# Shaping a minibinder against immunity protein Imm1

The starting design is a helical minibinder of 66 residues that lies across strands and loops of its target, immunity protein Imm1 from Bacteroidota. Every structure here is computed, and each verdict on binding is a prediction drawn from a modelled interface, with nothing measured.

Target sequence, possibly one domain of the protein: MNNIRVTFLDKIDNEMTGSKEALDLFINLDKDDLIYSNTGYFQSGISDESSIILHFSILNKESISFRYDENIPNTREGKSWYTSNGKQNLKMIDAGDENYVPENSFLPLHLSLALITAFFNDPREKPDMVSWSDVNDFDD

Starting binder: MSEIERALAALVRWLEENKSEAFLKTAPLAPYFRAFLREHFGGDEEKVREYHIPEYIRRVREEALR

In silico complex, binder last:
Amino acid sequence: MNNIRVTFLDKIDNEMTGSKEALDLFINLDKDDLIYSNTGYFQSGISDESSIILHFSILNKESISFRYDENIPNTREGKSWYTSNGKQNLKMIDAGDENYVPENSFLPLHLSLALITAFFNDPREKPDMVSWSDVNDFDD
Amino acid sequence: MSEIERALAALVRWLEENKSEAFLKTAPLAPYFRAFLREHFGGDEEKVREYHIPEYIRRVREEALR
Repeated sequence: MNNIRVTFLDKIDNEMTGSKEALDLFINLDKDDLIYSNTGYFQSGISDESSIILHFSILNKESISFRYDENIPNTREGKSWYTSNGKQNLKMIDAGDENYVPENSFLPLHLSLALITAFFNDPREKPDMVSWSDVNDFDD
Repeated sequence: MSEIERALAALVRWLEENKSEAFLKTAPLAPYFRAFLREHFGGDEEKVREYHIPEYIRRVREEALR
């Protein structure tokens, strides 16, 4: 059983959620929902020794950037990856509020839903239906 | 000291204690900042929405990476 909490836009703050409810948030997304916030995350509560977070940044329903973050509590250690759509463009773009993400990190809705489903099934593994790029590949 | 400055200090401290350097450099910090503001304003989302988030995020990121 995976205890996952969601923070979604300006609408949900760190609440327990299940996979179906999480997918519905994205399926039912309207552009007016994005006026004040377009970011959020799913946080796993599986281990006290590492924090695993799947962040999302939404341009629109069919363009959603994700990143997978591992943090080790009480340290500055951890690893982070952006999703990748396979294009070799390393350009960063402003996904809102000066939150810069790789231009090639955006997924269409159907892949976003698959990724979220996989995260709920096993948050300890980066889902393998998409490619991932280490955040350090985008150093300025 | 204003409530916004106290919220910023609290968020910087929390980030320093719990997040990796990679996270601090590049992660979207706005959700965390809004959560800290929301706590200080007793859940009043309209007050939270009045803040220009990027300026405060730049400050938080710079402070946490020191």

At the centre, binder residues F23, P28, P31 and Y32 rest on a strand surface that includes target Y41 and H55. On one side, the binder's E17, S20, E21 and T26 form hydrogen bonds with target N74, N71, R76 and R67, respectively. On the other, binder arginines meet target D10, D13, D97 and E98.

Each step edits the template, meaning the best design so far, and is compared with it. Residues belong to the binder unless marked as the target's.

## Helix 3 and the loop before it

Step 1. Is predicted binding up, down or flat after A35G?

Result: Up, and A35G enters the template. In helix 3, both alanine and glycine only graze target D13, but nearby P31 gains packing against target G40. Removing the methyl group may let the helix settle closer.

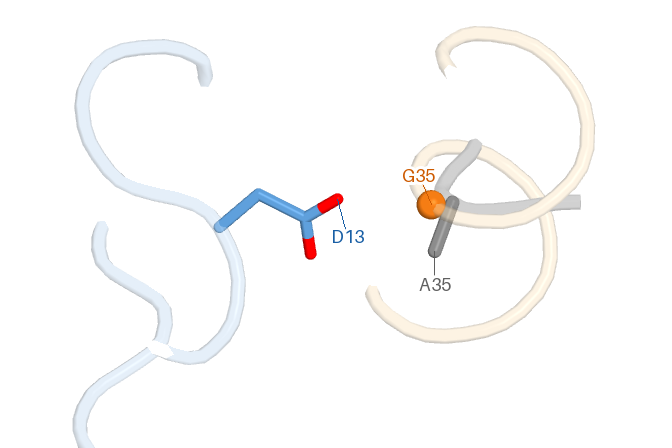
A35G beside target D13, with the old side chain gray, the new one orange and target residues blue. The close-ups each come from a single predicted structure, whose polar contacts are dashed; only those that persist from model to model count as bonds in the text.

Step 2. Is T26E predicted to bind worse than the template?

Result: Yes, far worse. The loop residue T26 hydrogen-bonds to target R67 through backbone and side chain, whereas the variant has no reliable modelled placement. Glutamate complements arginine in charge, but is probably too long for this close approach.

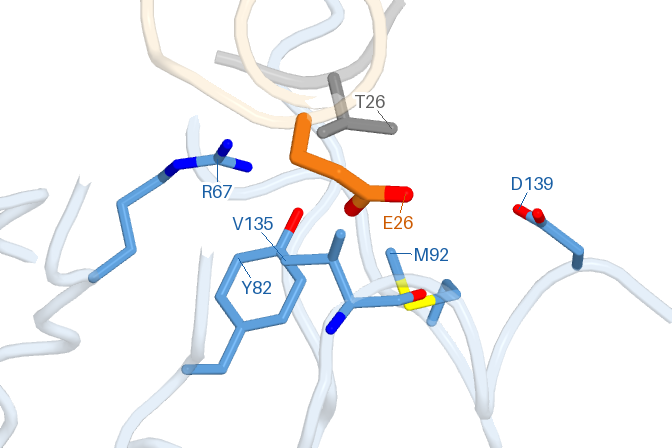
T26E laid onto the earlier pose, near target R67, Y82 and V135.

Step 3. Would N18E, T26N and A27G together hurt the predicted grip?

Result: Yes, severely, leaving the pose uncertain. N18, in helix 1, only brushes the target around N71 and N74, and A27 just reaches target R67. Losing the T26 hydroxyl while making its loop more flexible could be responsible, though no edit is isolated.

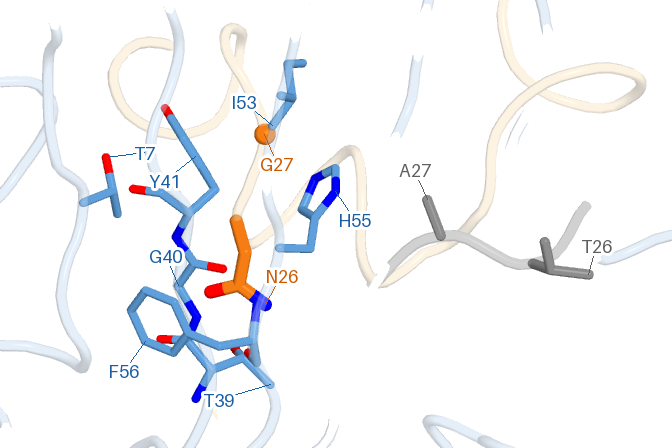
T26N and A27G laid onto the earlier pose, near target Y41, I53 and H55.

Step 4. Does Y32K send predicted binding up, down or nowhere?

Result: Far down, with no dependable pose. From helix 3, Y32 packs against target Y41 and H55 and hydrogen-bonds to the histidine. A flexible, charged lysine is presumably a poor substitute for that broad ring.

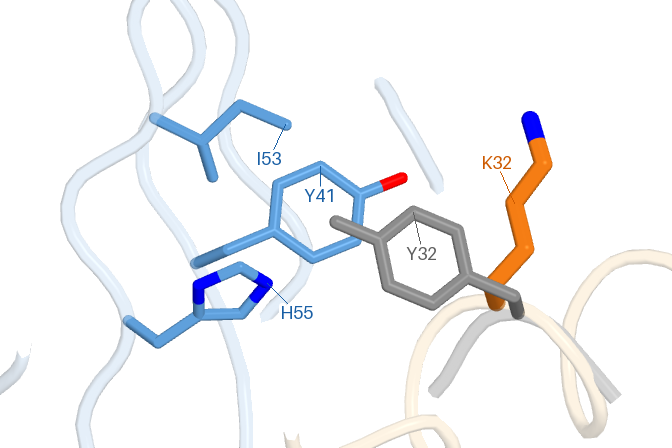
Y32K laid onto the earlier pose, facing target Y41, I53 and H55.

## Around helix 2

Step 5. Is the E16Y, N18Q, A22L variant a worse binder in the model?

Result: Yes, by a wide margin, and it cannot be placed with confidence. All the original residues touch the target lightly, E16 at target R76 and A22, in helix 2, at target R67, S80 and V135. Leucine may be too bulky there, but these faint contacts do not settle the cause.

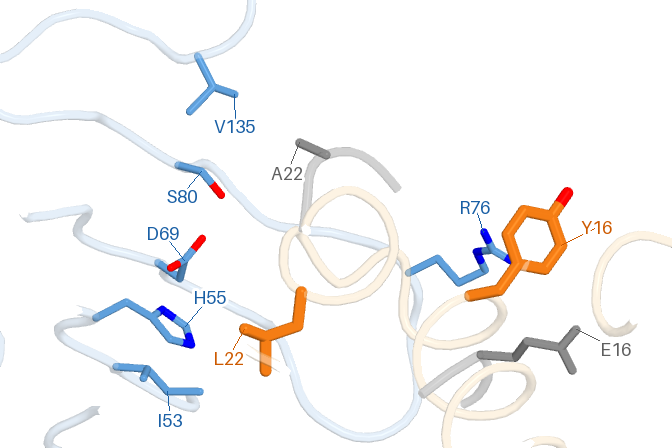
A22L and E16Y laid onto the earlier pose, near target D69, R76, S80 and V135.

Step 6. Would L24I with T26S be expected to weaken the hold?

Result: No, the predicted hold improves, and both edits are kept. Position 24 skims target R76 before and after, while serine preserves the threonine's hydrogen bonds to target R67. The A22 backbone now bonds to that arginine too, and K25 gains a salt bridge with target D139. A smaller hydroxyl side chain may allow a snugger fit, although L24I could share the credit.

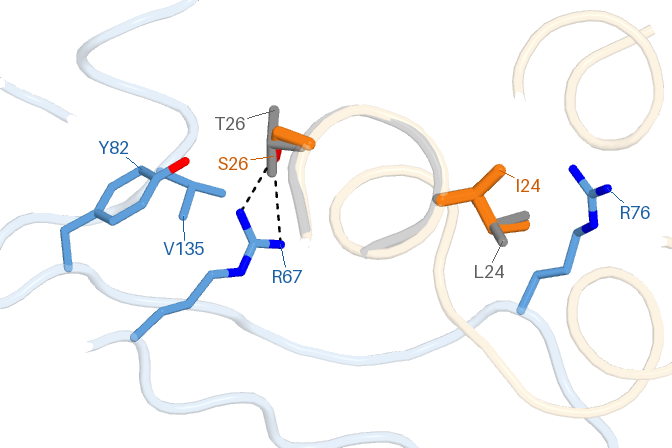
T26S and L24I with target R67, R76, Y82 and V135.

Step 7. After N18T, F23P and E45D, is predicted binding up, down or flat?

Result: Sharply down, without a trustworthy pose. N18 and E45 are marginal contacts, whereas F23 lies against target I53, H55 and D69. Proline removes that aromatic surface and can distort helix 2, making it the likeliest cause.

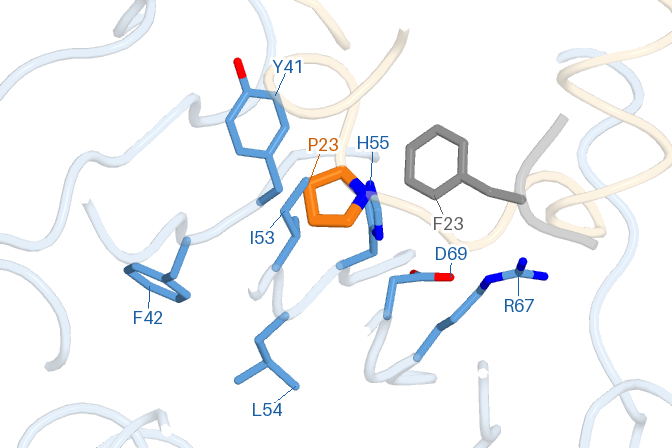
F23P laid onto the earlier pose, near target I53, H55 and D69.

Step 8. Does A22V with Y32E bind worse than the template in the model?

Result: Yes, much worse. V22 lacks the backbone bond to target R67 and only grazes target G78 and S80. E32 packs against and hydrogen-bonds to target Y41, but loses target H55. Either loss could matter, and together with Y32K this suggests that position 32 needs its ring.

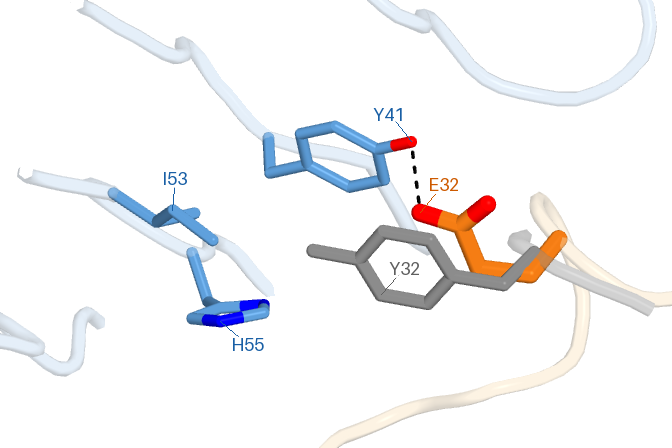
Y32E with target Y41, I53 and H55.

## The flanks of the interface

Step 9. Would R34Y hurt the modelled grip?

Result: No, it holds about steady, and the template keeps R34. Tyrosine retains this helix 3 position's hydrogen bond to the backbone of target Y36 and adds packing on target S37. Elsewhere, R38 trades its salt bridge with target D13 for a bond to the backbone of target D10, while P28 reaches target T39 and H52 bonds to target D97. Gains and losses seem to cancel.

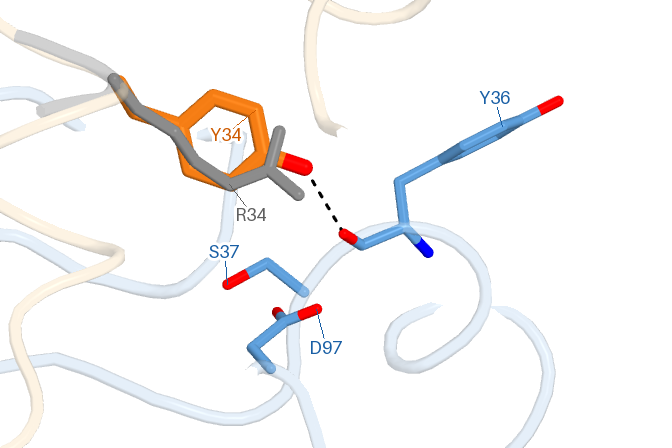
R34Y with target Y36, S37 and D97.

Step 10. Up, down or flat: what is predicted for E16R with P54A?

Result: Up, so both join the template. Position 16 still only brushes target R76. In helix 5, P54 packs against target D97 and E98, while alanine keeps just D97. The contacts do not explain the gain, though added positive charge may suit this acidic target.

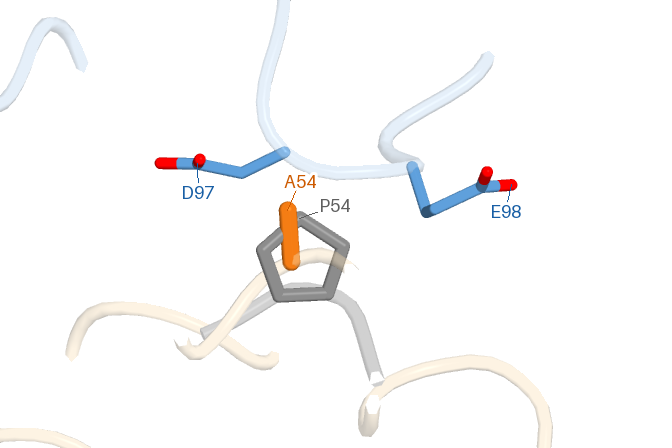
P54A beside target D97 and E98.

Step 11. Is K19A expected to bind worse than the template?

Result: No, the two are comparable, and the template is unchanged. The loop lysine packs against target N71, which alanine scarcely reaches. In apparent compensation, E21 gains a backbone hydrogen bond with target R76, and F23 gains packing on target I53.

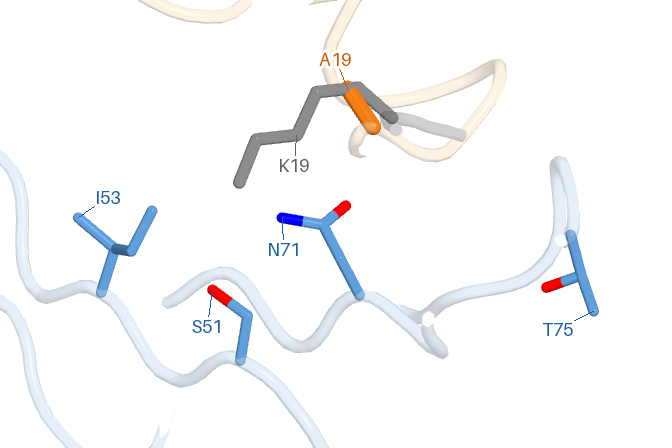
K19A near target I53, N71 and T75.

Step 12. Would A64G with L65H loosen the predicted grip?

Result: Yes, greatly, and the pose becomes uncertain. Both residues sit at the end of helix 5 and barely reach target R76, too little to explain the drop. Glycine and a more polar histidine might destabilize the helix or its packing within the binder.

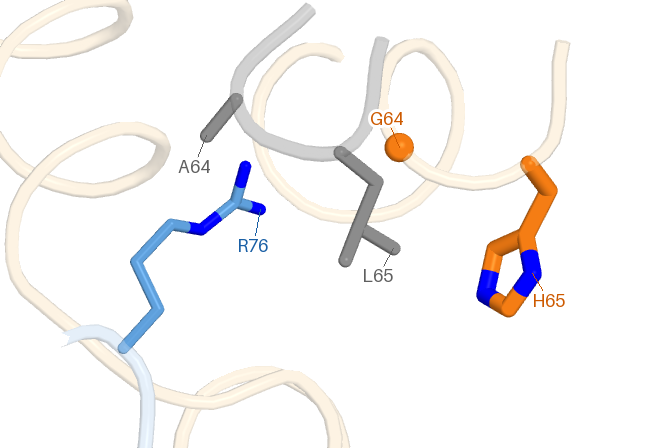
A64G and L65H laid onto the earlier pose, beside target R76.

## The loops and the helices beside them

Step 13. Is predicted binding up, down or flat with S20R and R49D?

Result: Far down, with no convincing pose. The loop residue S20 hydrogen-bonds to target N71 and nestles against target E77 and G78, where arginine may not fit. In helix 4, R49 pairs with target D10 and packs on target Y36, so aspartate would turn attraction into repulsion. Either edit could suffice.

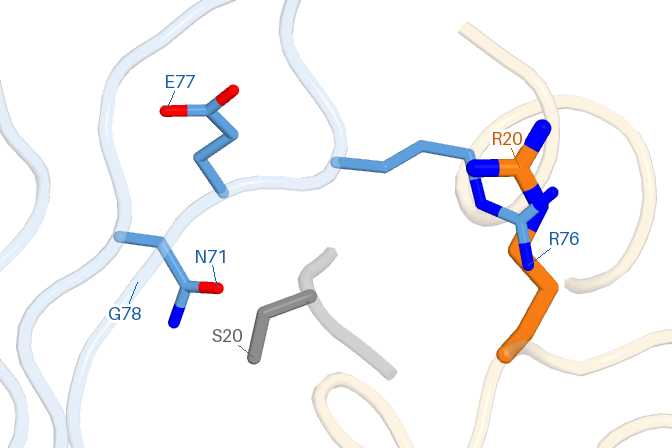
S20R laid onto the earlier pose, near target N71, E77 and G78.

Step 14. Is the S26L, P28I variant predicted to be the poorer binder?

Result: Yes, by far, and its placement is unreliable. Leucine has no hydroxyl to replace the S26 bond to target R67. Isoleucine removes the proline ring that rests on target H55 and N99 and probably stiffens this loop.

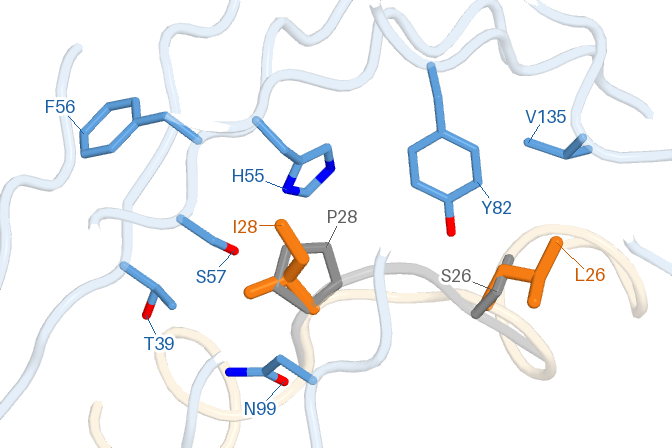
S26L and P28I near target H55, Y82, N99 and V135.

Step 15. Would K19Y, R34D and R38E harm binding in the model?

Result: Yes, heavily, and no firm pose emerges. In the template, R34 and R38 form salt bridges with target D97 and D13, and K19 leans on target N71. Since positions 19 and 34 each tolerate another substitution, placing acids opposite acids is a plausible cause, though tyrosine's bulk may contribute.

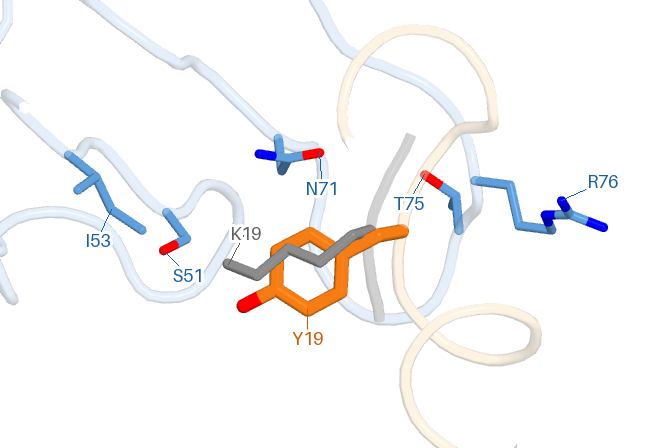
K19Y laid onto the earlier pose, near target I53, N71 and T75.

Step 16. Where does predicted binding go after R16K, A27S and A30G?

Result: Far down, despite modest contact changes. Position 16 still grazes target R76, and S27 packs on target R67 as alanine does. G30 loses the alanine's contact with target D97, which binder I53 picks up. This hardly explains so large a fall, although glycine may loosen helix 3.

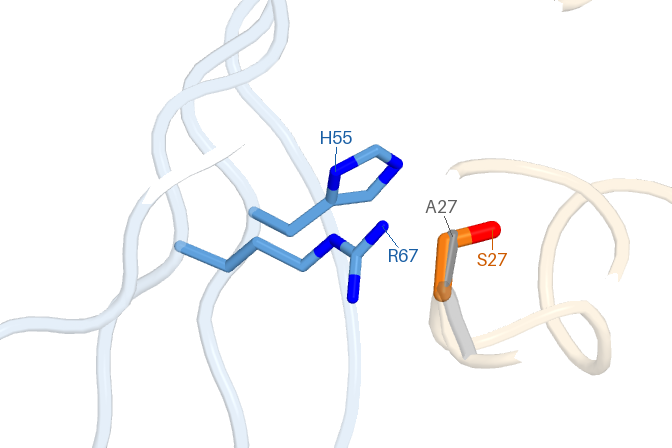
A27S beside target H55 and R67.

Step 17. Is the S20N, E45N, I57S variant worse than the template in the model?

Result: Yes, plainly worse. N20 keeps the serine's contacts and adds hydrogen bonds to target S80 and the backbone of target E70, while N45 removes a like charge beside target D10. However, S57 loses the isoleucine's packing on target E98. Although A54 now touches that glutamate, R61 loses its bond to the same residue's backbone, and A30 leaves target D97. Losses on this flank appear to outweigh the added bonds.

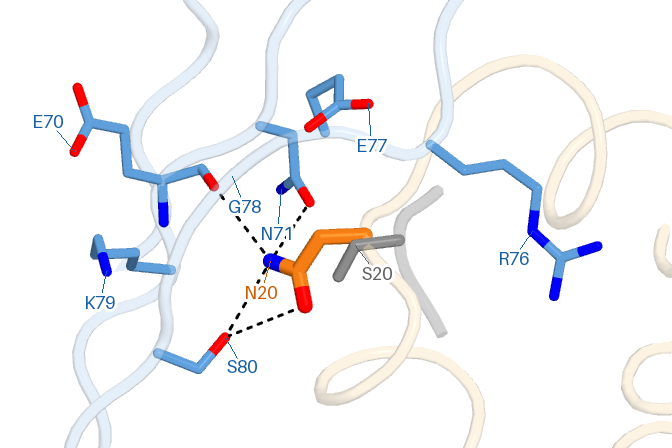
S20N with target E70, N71, E77, G78 and S80.

Step 18. Would K19A, F41L and H52N together hurt the predicted grip?

Result: No, they improve it, and all are carried forward. A19 again gives up packing on target N71, as E21 bonds to target R76 and F23 meets target I53. Positions 41, in helix 3, and 52, in a loop, have no lasting target contact before or after. Because K19A alone is neutral, the gain seems to require one or both partners, perhaps acting through the binder's fold.

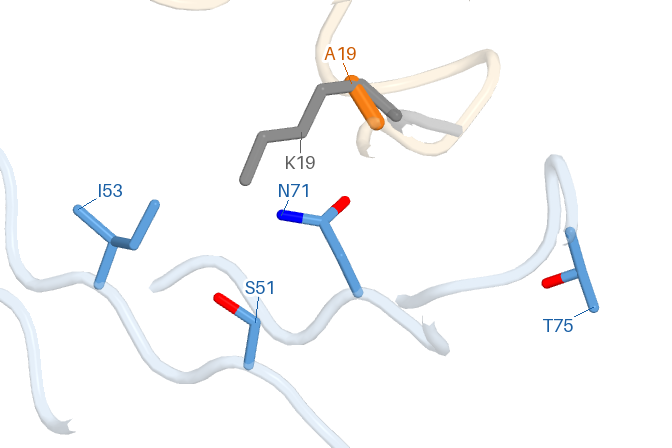
K19A with target S51, I53, N71 and T75.

Step 19. Is predicted binding up, down or flat after P28L?

Result: Far down, so proline stays. Leucine keeps the packing on target H55 and N99 and adds target T39, while R61 loses its bond to the backbone of target E98. Proline's compact, rigid ring probably matters more than extra surface, which also fits step 14.

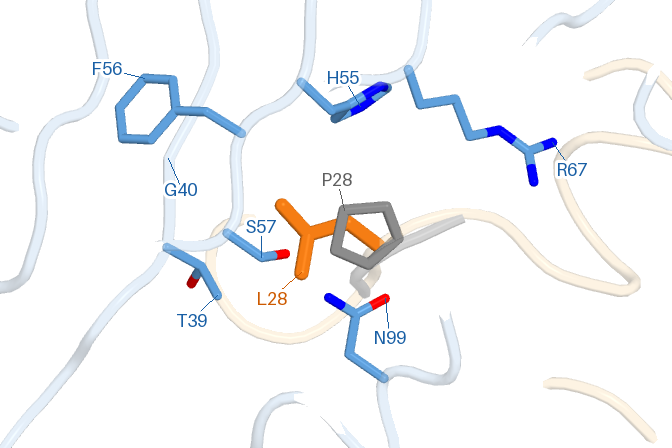
P28L with target T39, H55 and N99.

## The assembled interface

The best design comes from step 18 and carries E16R, K19A, L24I, T26S, A35G, F41L, H52N and P54A. It is predicted to bind far better than the start, with a confidently modelled interface.

Final binder: MSEIERALAALVRWLRENASEAFIKSAPLAPYFRGFLREHLGGDEEKVREYNIAEYIRRVREEALR

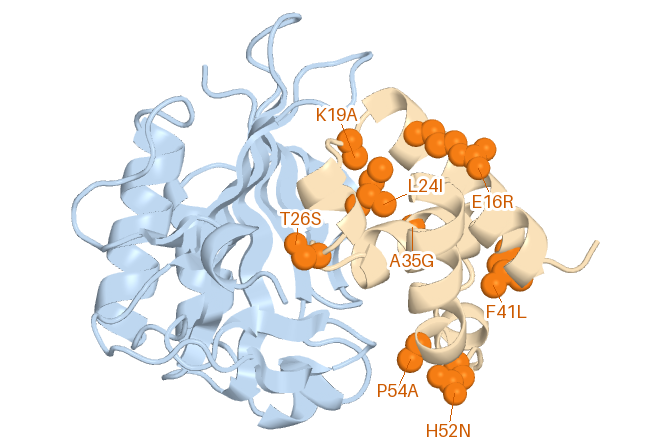
The final complex, with the target pale blue, the binder pale orange and changed side chains as orange spheres.

## What Imm1 wants from a binder

At the centre, the predictions favor aromatic rings at 23 and 32 and prolines at 28 and 31, covering target T39, G40, Y41, I53 and H55. Beside them, they favor a small hydroxyl side chain at 26 for target R67, alanine at 22 and serine at 20 for target N71. Backbone bonds from E17, E21 and A64 hold the target's N74 and R76.

On the acidic flank, the favored design keeps arginines at 34, 38, 49 and 58 opposite target D97, D13, D10 and E98, although tyrosine also serves at 34. A30, A54, I57 and R61 support the contact with target D97 and E98, and glycine is preferred at 35.

The predictions argue against longer side chains at 26, charged ones at 32 and replacing P28. With less certainty, since the edits come in groups, they also disfavor bulk at 22, proline at 23, glycine at 30 or 64, and acids facing the target's acids.